Mutations in a minibinder against a bacterial RelE/ParE family toxin

Target, a type II toxin-antitoxin system RelE/ParE family toxin: MIDRTKKLPARFYMNPAGRMPVREWILELPQADRHRIGVDIQRVEFGWPIGRPHCAPLGHGLWEVRSALDSSRIARVIFCMGEGHMILLHGFIKKTQKTPQTDIDLALKRKKEVS

Starting binder, 71 residues: QDDPGDFFDNYFMASEILSEYLSGKSPSKKKLSKKEIKALLKFVKWAMKNNPEQKKFWSLAYKVLKKLLKR

Predicted complex (target, then binder):
């Protein structure tokens, strides 16, 4: 018997053209950034439910994974839940304390597509 | 620090392979060549040591990848 299930396995949002914007975005980042983000997503997958500072609710069925990067940058990956997965909707790096509304709006649009 | 590969890409690749294997679906032979499987095995051995919180996951990934290499 193989014994390992993630508490909330990640799935990348796929647009109608078959592309995965979050995955593509992460792969364009420097290796150190990709490493940190990958570890933080893994932490949520195996540790869900998990709170601040790693994961925070944004409202409207959205959460974000936060990754502290070099030079005081913060990577944020917005997700929703569907079909037993955390569906990774949108990722960005901004220094602001509050998640900008434009990023939330994009994630909400994508959430409606997968709902 | 001998990082044999990209953690992000290798972790999610290993995750997909395990998910397919555990679900009983036919593994996709077009997804990884023998060379790619060997490279991922090298990363998995590194990860057992450097990501010990998830050692069970990596140990299972190792076993499955070894089986795929034998085909």
């Amino acid at each position: 018997m193989i014994d390992r299930t993630k508490k909330l396995p990640a799935r990348f949002y796929m647009n109608p053209a078959g592309r995965m914007p979050v995955r593509e975005w992460i792969l364009e980042l420097p290796q150190a950034d990709r490493h940190r983000i990958g570890v933080d997503i893994q932490r949520v997958e195996f540790g869900w439910p998990i709170g601040r500072p790693h994961c925070a609710p944004l409202g409207h069925g959205l959460w974000e994974v936060r990754s502290a990067l070099d030079s005081s940058r913060i990577a944020r990956v917005i997700f929703c839940m569907g079909e037993g997965h955390m569906i990774l909707l949108h990722g960005f790096i901004k220094k602001t304390q509050k998640t900008p509304q434009t990023d939330i709006d994009l994630a909400l649009k994508r959430k409606k597509e997968v709902s | 620090q001998d990082d044999p590969g990209d953690f992000f890409d290798n972790y999610f690749m290993a995750s997909e392979i395990l998910s397919e294997y555990l679900s009983g679906k036919s593994p996709s032979k077009k997804k990884l060549s023998k060379k790619e499987i060997k490279a991922l095995l090298k990363f998995v051995k590194w990860a057992m040591k450097n990501n010990p919180e998830q050692k069970k996951f990596w140990s299972l990934a190792y076993k499955v990848l070894k089986k795929l290499l034998k085909r």

The site on the target comprises a helical face running from Arg23 to Phe46, the strand residues Ala10 to Phe12, and the N-terminal loop from Met1 to Lys6. The binder meets it mainly with its first helix, joined by its third helix and nearby loops. All structures and binding effects described here come from computation, not from measurement.

Each step mutates the reference, meaning the best design so far, which at first is the starting binder. Target residues are marked as such, and all others belong to the binder.

Step 1. Tyr11 goes to Trp and Tyr21 to Trp, both in the first helix. Tyr11 hydrogen-bonds to target Lys6 and Glu45 and lies against target Gln42, Glu45 and Phe46, while Tyr21 has no stable contact. Set against the reference, the variant's predicted binding is far inferior. No reliable bound structure emerges. Trp is bulkier and lacks the tyrosine hydroxyl, so position 11 is the likelier cause, although the two mutations are not separated.

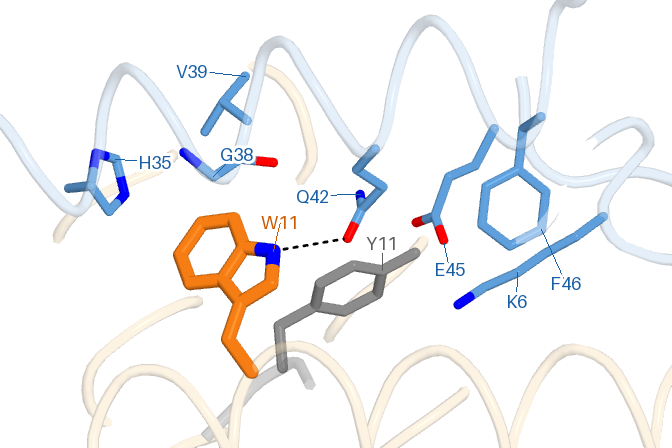
Tyr11 to Trp near target Lys6, Gln42, Glu45 and Phe46, with the old side chain gray, the new one orange and target residues blue. Dashes in these pictures mark polar contacts in a single prediction; the description keeps to bonds found in a majority of the models.

Step 2. Phe8 goes to Leu in the first helix and Leu60 to Phe in the third. Phe8 nestles among target Phe12, Arg23, Ile26, Leu27 and Arg34, and Leu60 meets target Ile2 in the starting complex. One would expect this variant to bind much more weakly than the reference. Its placement on the target is uncertain. Leu may underfill the space left by the ring, or the larger Phe60 may crowd its surroundings.

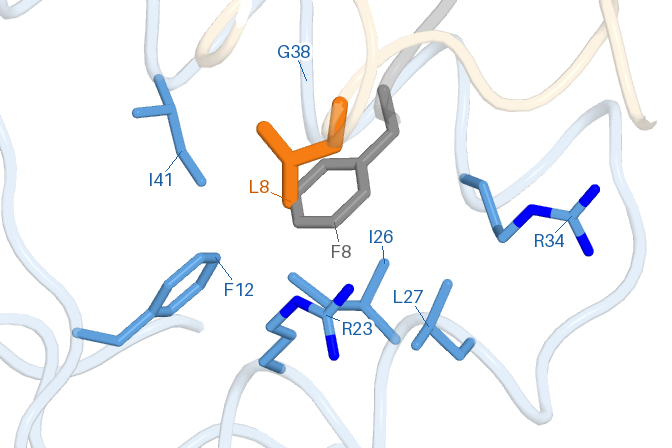
Phe8 to Leu among target Phe12, Arg23, Ile26, Leu27 and Arg34.

Step 3. Ser19 goes to Arg in the first helix and Asn51 to Gln in a loop. Ser19 makes no lasting contact, and Asn51 hydrogen-bonds to target Gln42. The variant is annotated as affinity-enhancing in the prediction and becomes the reference. Gln51 keeps the hydrogen bond, while Arg19 sits near the like charge of target Arg11. Elsewhere, Asp9 gains contact with target Leu27 and Leu22 with target Asp3, while Gln54 leaves target Gln42. The longer side chains may settle the interface a little differently, but the contacts give no clear explanation.

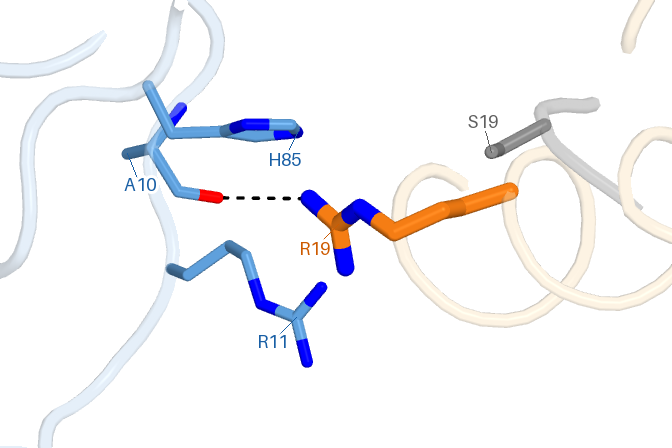
Ser19 to Arg near target Ala10, Arg11 and His85.

Step 4. Phe7 goes to His and Tyr11 to Trp. Phe7, in the first helix, covers target His35, Gly38 and Val39, and Tyr11 retains its hydrogen bonds to target Lys6 and Glu45. Modelled binding is greatly diminished by the pair. The complex cannot be modelled with confidence. Trp11 is shared with step 1, which adds to the suspicion against it, though the polar His may also be a poor cover for the target's Gly38 and Val39.

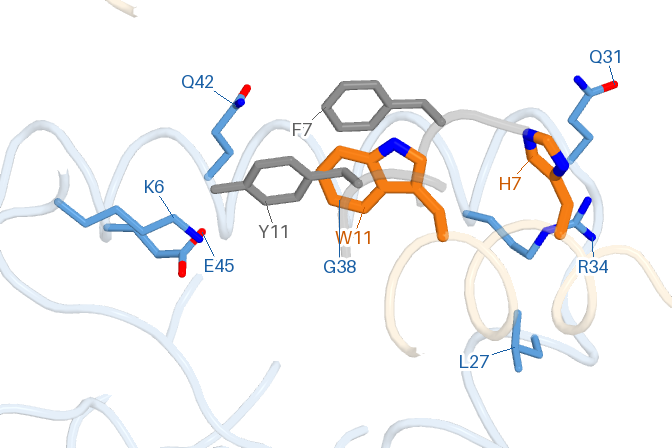
Tyr11 to Trp and Phe7 to His, overlaid on the reference pose, with target Lys6, Arg34, Gly38, Gln42 and Glu45.

Step 5. Lys56 goes to Arg and Phe57 to Met, both in the third helix. Lys56 rests against target Thr5, and Phe57 against target Thr5, Lys6 and Phe46. Compared with the reference, computed binding is far inferior. No dependable binding arrangement is found. Since Arg preserves the charge, the more plausible cause is the loss of a rigid ring between the target's loop and helix, but neither mutation is tested alone.

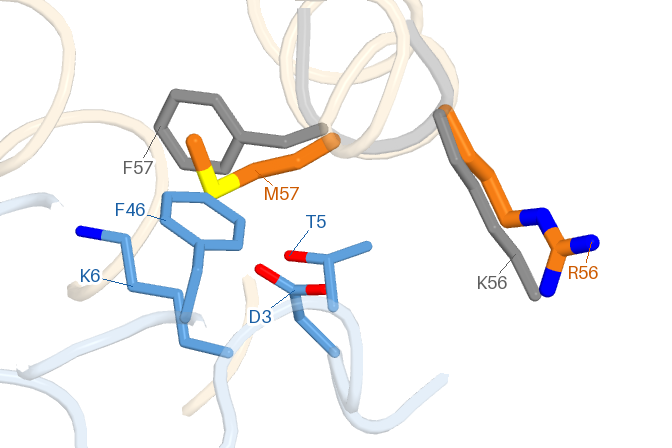
Phe57 to Met and Lys56 to Arg, overlaid on the reference pose, with target Asp3, Thr5, Lys6 and Phe46.

Step 6. Leu18 goes to His in the first helix, where Leu only grazes target Asp3. One would expect the variant to bind more weakly than the reference. His18 forms a hydrogen bond to target Asp3, and Arg19 moves away from target Arg11. Both look favorable, so the contacts do not explain the loss. An exposed hydrogen bond may be worth little, and Leu may support the helix better.

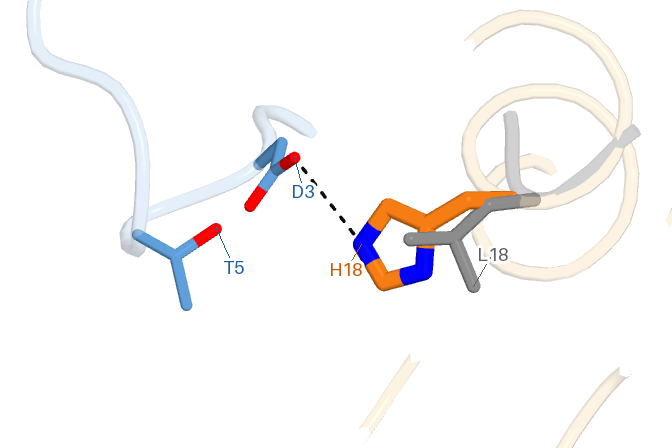
Leu18 to His beside target Asp3 and Thr5.

Step 7. Tyr11 goes to Ser and Phe12 to Glu. Tyr11 spans target Lys6, Gln42, Glu45 and Phe46, and its neighbor Phe12 presses against target Phe12 and Ile41. The prediction annotates the variant as strongly affinity-lowering. It has no trustworthy bound model. Ser is probably too short to reach the partners of Tyr, and Glu brings a charge to a hydrophobic patch, so either could be responsible.

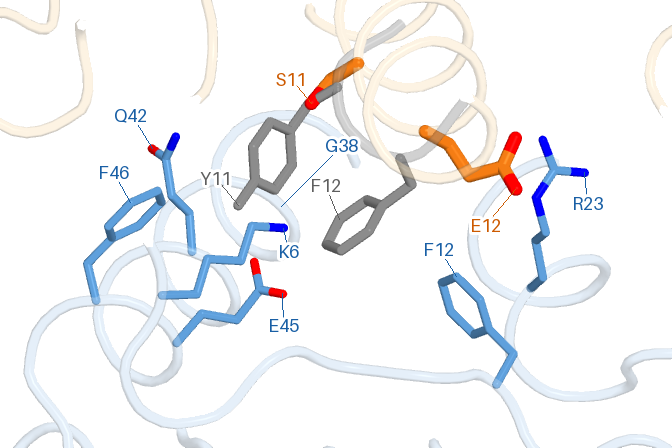
Phe12 to Glu and Tyr11 to Ser, overlaid on the reference pose, with target Lys6, Phe12, Gln42, Glu45 and Phe46.

Step 8. Phe12 goes to Leu and Leu18 to Arg. The former contacts target Phe12 and Ile41, and the latter just brushes target Asp3. Predicted binding is sharply diminished, and the binder's position on the target is unresolved. Hydrophobicity at position 12 may be insufficient without the flat ring. However, step 6 shows that replacing Leu18 can carry its own cost.

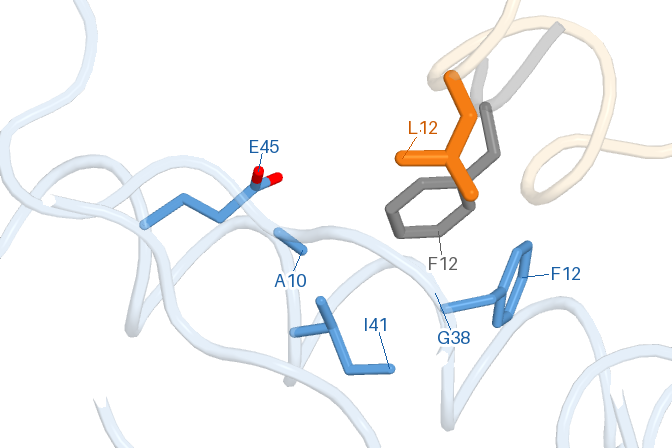
Phe12 to Leu near target Ala10, Phe12 and Ile41.

Step 9. Gln54 goes to Tyr in the loop before the third helix, where Gln lies against target Phe46. Set against the reference, the variant's predicted binding is superior, and it becomes the new reference. Tyr54 contacts both target Phe46 and target Gln42. This single mutation probably helps because a broad aromatic ring covers more of the target helix than a flexible amide does.

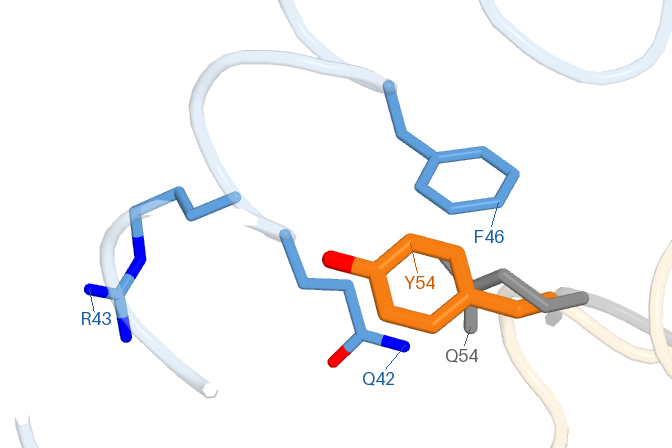
Gln54 to Tyr beside target Gln42, Arg43 and Phe46.

Step 10. Phe8 goes to Gln and Asp9 to Leu. Phe8 occupies the largely hydrophobic pocket around target Ile26 and Leu27, and Asp9 forms a salt bridge with target Arg23. One would expect much weaker binding than with the reference. Gln8 touches target Ile26, Arg34 and Gly38 but misses target Phe12, Arg23 and Leu27. Leu9 exchanges the salt bridge for contact with target Leu27. The Gly5 backbone gains a hydrogen bond to target Gln31, and Tyr11 leans on target Lys6, but these apparently cannot offset a poorly filled pocket and the lost charge.

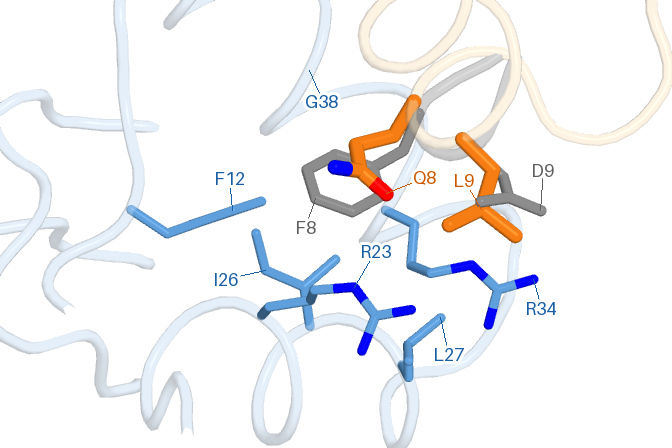
Phe8 to Gln and Asp9 to Leu near target Phe12, Arg23, Ile26, Leu27 and Arg34.

Step 11. Asp3 goes to Val in the N-terminal loop and Asp9 to Glu in the first helix. Asp3 has no regular partner, and Asp9 pairs with target Arg23. The variant is annotated as affinity-enhancing by computation and is carried forward as the reference. Val3 lightly touches target His35, and Glu9 lies against target Leu27 without the salt bridge, which is therefore apparently dispensable. Glu's greater helix propensity or the added nonpolar contact may help, but the gain belongs to the pair.

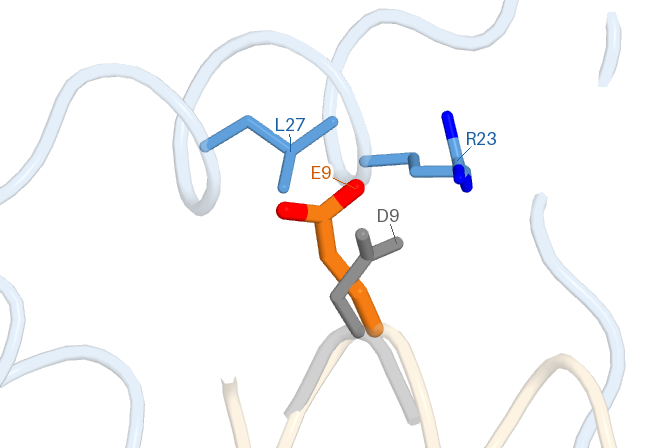
Asp9 to Glu beside target Arg23 and Leu27.

Step 12. Gln1 goes to Asp at the N-terminus, which has no stable contact with the target. Modelled binding is essentially unaffected, and the reference is kept. Asp1 also finds no partner, while Leu22 gains contact with target Ile2 and Tyr11 loses it with target Phe46. A free chain end probably accommodates either residue.

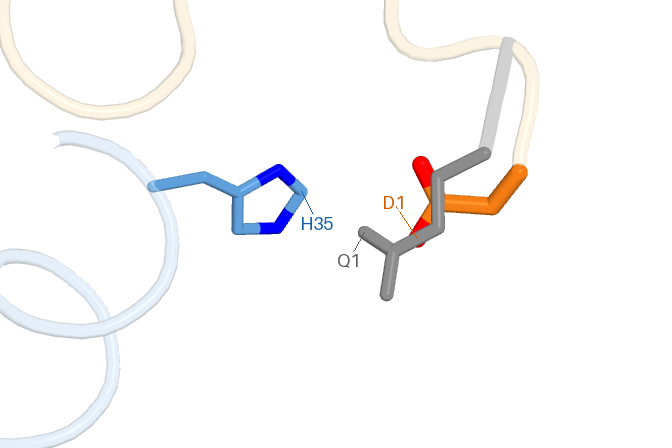
Gln1 to Asp, with target His35.

Step 13. Asn10 goes to Thr in the first helix and Tyr62 to Glu in the third. Neither original residue engages the target. Compared with the reference, predicted binding is inferior. The new residues also stay clear, but Tyr11 loses contact with target Phe46, and Arg19 loses a hydrogen bond that it makes in the current reference to the backbone of target Ala10. The effect is presumably indirect, perhaps because β-branched Thr suits a helix poorly or Tyr62 supports the fold.

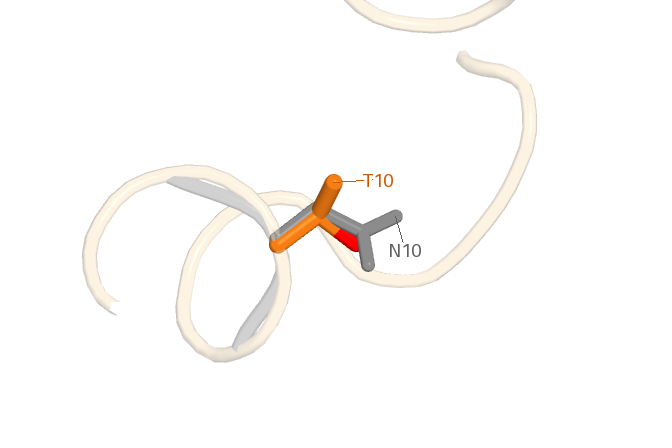
Asn10 to Thr, with no target residue close enough to be drawn.

Step 14. Leu40 goes to Lys in the second helix, away from the interface. One would expect this variant to bind more weakly than the reference. Lys40 does not reach the target either, and the Arg19 hydrogen bond to target Ala10 disappears. Leu40 may help hold the binder's helices together, a role that a charged side chain would fill poorly.

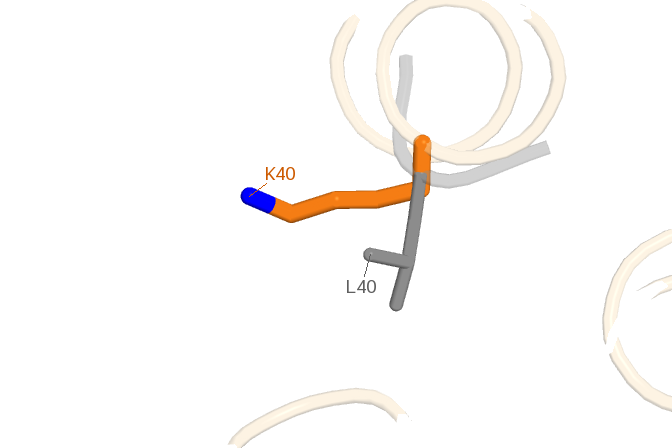
Leu40 to Lys, with no target residue within drawing range.

Step 15. Ala39 goes to Lys, also in the second helix and without target contact. The variant is annotated as affinity-preserving in the prediction, and the reference stands. Lys39 probably points into solvent. The Arg19 hydrogen bond is lost here too, so its loss alone is unlikely to explain steps 13 and 14.

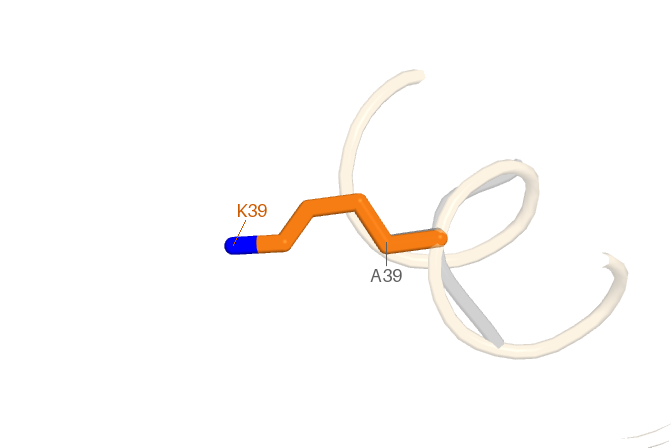
Ala39 to Lys, with no target residue near enough to show.

Step 16. Asp6 goes to Glu just before the first helix, and Phe8 to Tyr. Asp6 forms a salt bridge with target Arg34, which also borders the pocket holding Phe8. Computed binding is greatly diminished. Glu6 keeps the bridge and adds contact with target Gln31, and Tyr11 gains contact with target Lys6. Tyr8 retains the pocket contacts except target Arg23. Burying a hydroxyl may be costly, or the longer Glu may strain the bridge, but the modest contact changes do not account for so large a loss.

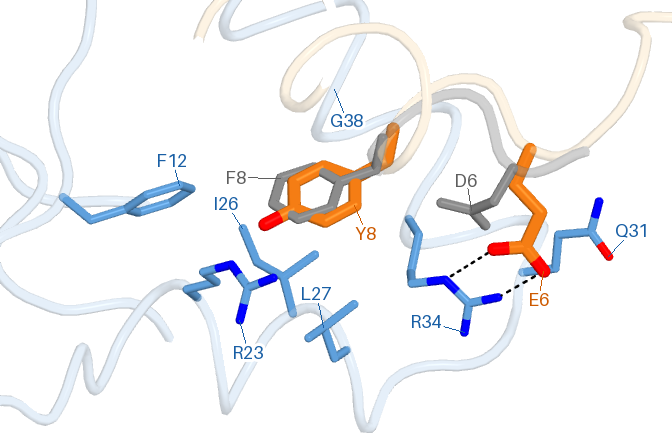
Phe8 to Tyr and Asp6 to Glu near target Phe12, Arg23, Ile26, Leu27, Gln31 and Arg34.

Step 17. Tyr11 goes to Gln and Arg19 to Asp. Tyr11 combines hydrogen bonding with ring packing on the target helix, and Arg19 bonds to the backbone of target Ala10. Set against the reference, predicted binding is far inferior. Gln11 still hydrogen-bonds to target Lys6 and Glu45 but loses the packing, and Asp19 merely skims target His85. Phe8 slips away from target Arg23 and Leu27, while Glu9, Phe12 and Lys56 gain contacts with target Arg23, Ala10 and Ile2, respectively. Hydrogen bonds alone seem insufficient at position 11, although Asp19 may share the blame.

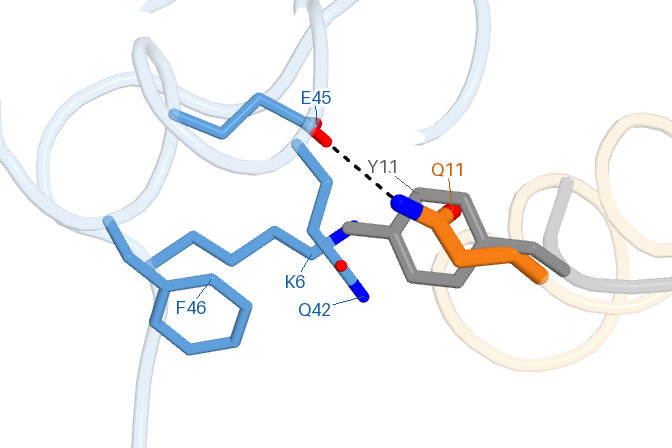
Tyr11 to Gln among target Lys6, Gln42, Glu45 and Phe46.

Step 18. Ser33 goes to Thr in a loop that makes no steady contact with the target. One would expect the variant to bind about as tightly as the reference, which is retained. Thr33 stays off the interface, so its extra methyl probably matters little. The contacts of Tyr11 with target Phe46 and Arg19 with target Ala10 lapse without evident cost.

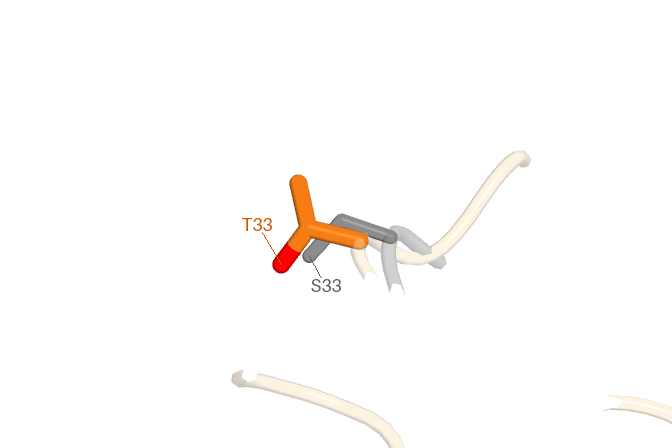
Ser33 to Thr, with no target residue close enough to appear.

Step 19. Phe8 goes to Pro and Arg19 to Phe. Phe8 fills its pocket between target Phe12 and Arg34, and Arg19 reaches the backbone of target Ala10. The prediction annotates the variant as affinity-lowering. Pro8 touches only target Arg34, and Phe19 has just a glancing contact with target His85. Glu9 pairs with target Arg23, Tyr11 meets target Lys6 and Phe12 reaches target Ile26. The vacated pocket is the likely cost, though it is unclear why the loss is milder than in the other variants at position 8.

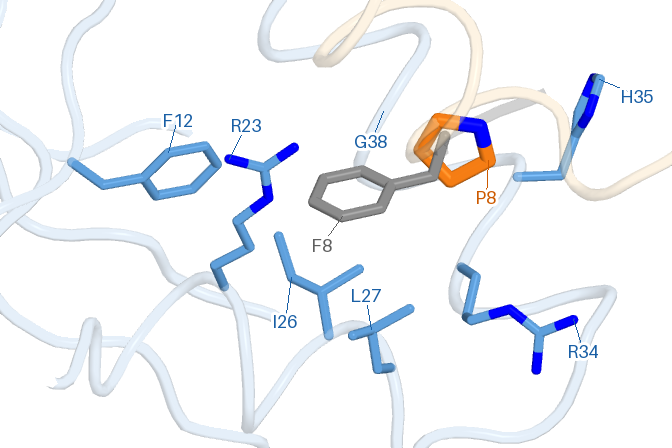
Phe8 to Pro near target Phe12, Ile26, Leu27 and Arg34.

The best design overall is the reference from step 11, which carries Asp3 to Val, Asp9 to Glu, Ser19 to Arg, Asn51 to Gln and Gln54 to Tyr. It is predicted to bind far better than the starting binder, with a confidently modelled interface.

Final binder: QDVPGDFFENYFMASEILREYLSGKSPSKKKLSKKEIKALLKFVKWAMKNQPEYKKFWSLAYKVLKKLLKR

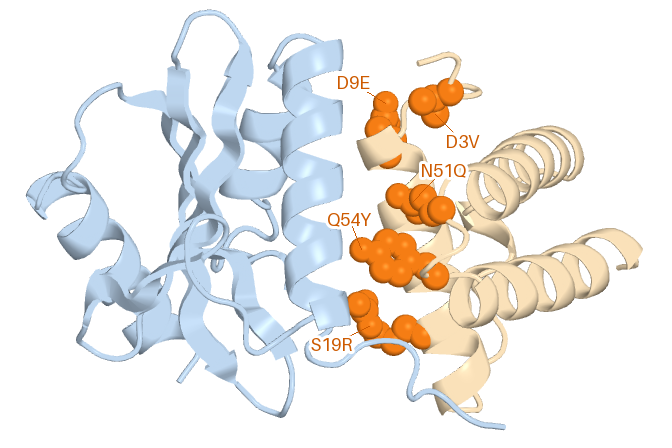
The final complex, with the target pale blue, the binder pale orange and side chains that differ from the start shown as orange spheres.

Against this target, the predictions favor an aromatic interface edged with polar contacts. In the first helix, Phe7 covers target His35, Gly38 and Val39, Phe8 fills the pocket at target Phe12, Ile26 and Leu27, and Phe12 meets target Phe12 and Ile41. Position 11 favors Tyr, which both lies on the target helix and hydrogen-bonds to target Lys6 and Glu45. Tyr54 and Phe57 add rings against target Phe46. Among these, only Tyr54 is tested in isolation. At the edges, the favored design pairs Asp6 with target Arg34, Ser15 with target Lys6 and Gln51 with target Gln42, and lays Glu9 against target Leu27. Arg19 accompanies a predicted gain, but its backbone hydrogen bond appears optional.

The predictions disfavor every variant that replaces Phe7, Phe8, Tyr11, Phe12 or Phe57, even with another aromatic residue. They also disfavor trading Leu18 for a polar side chain or placing a charge at Leu40, while positions 1, 33 and 39 tolerate the mutations tried.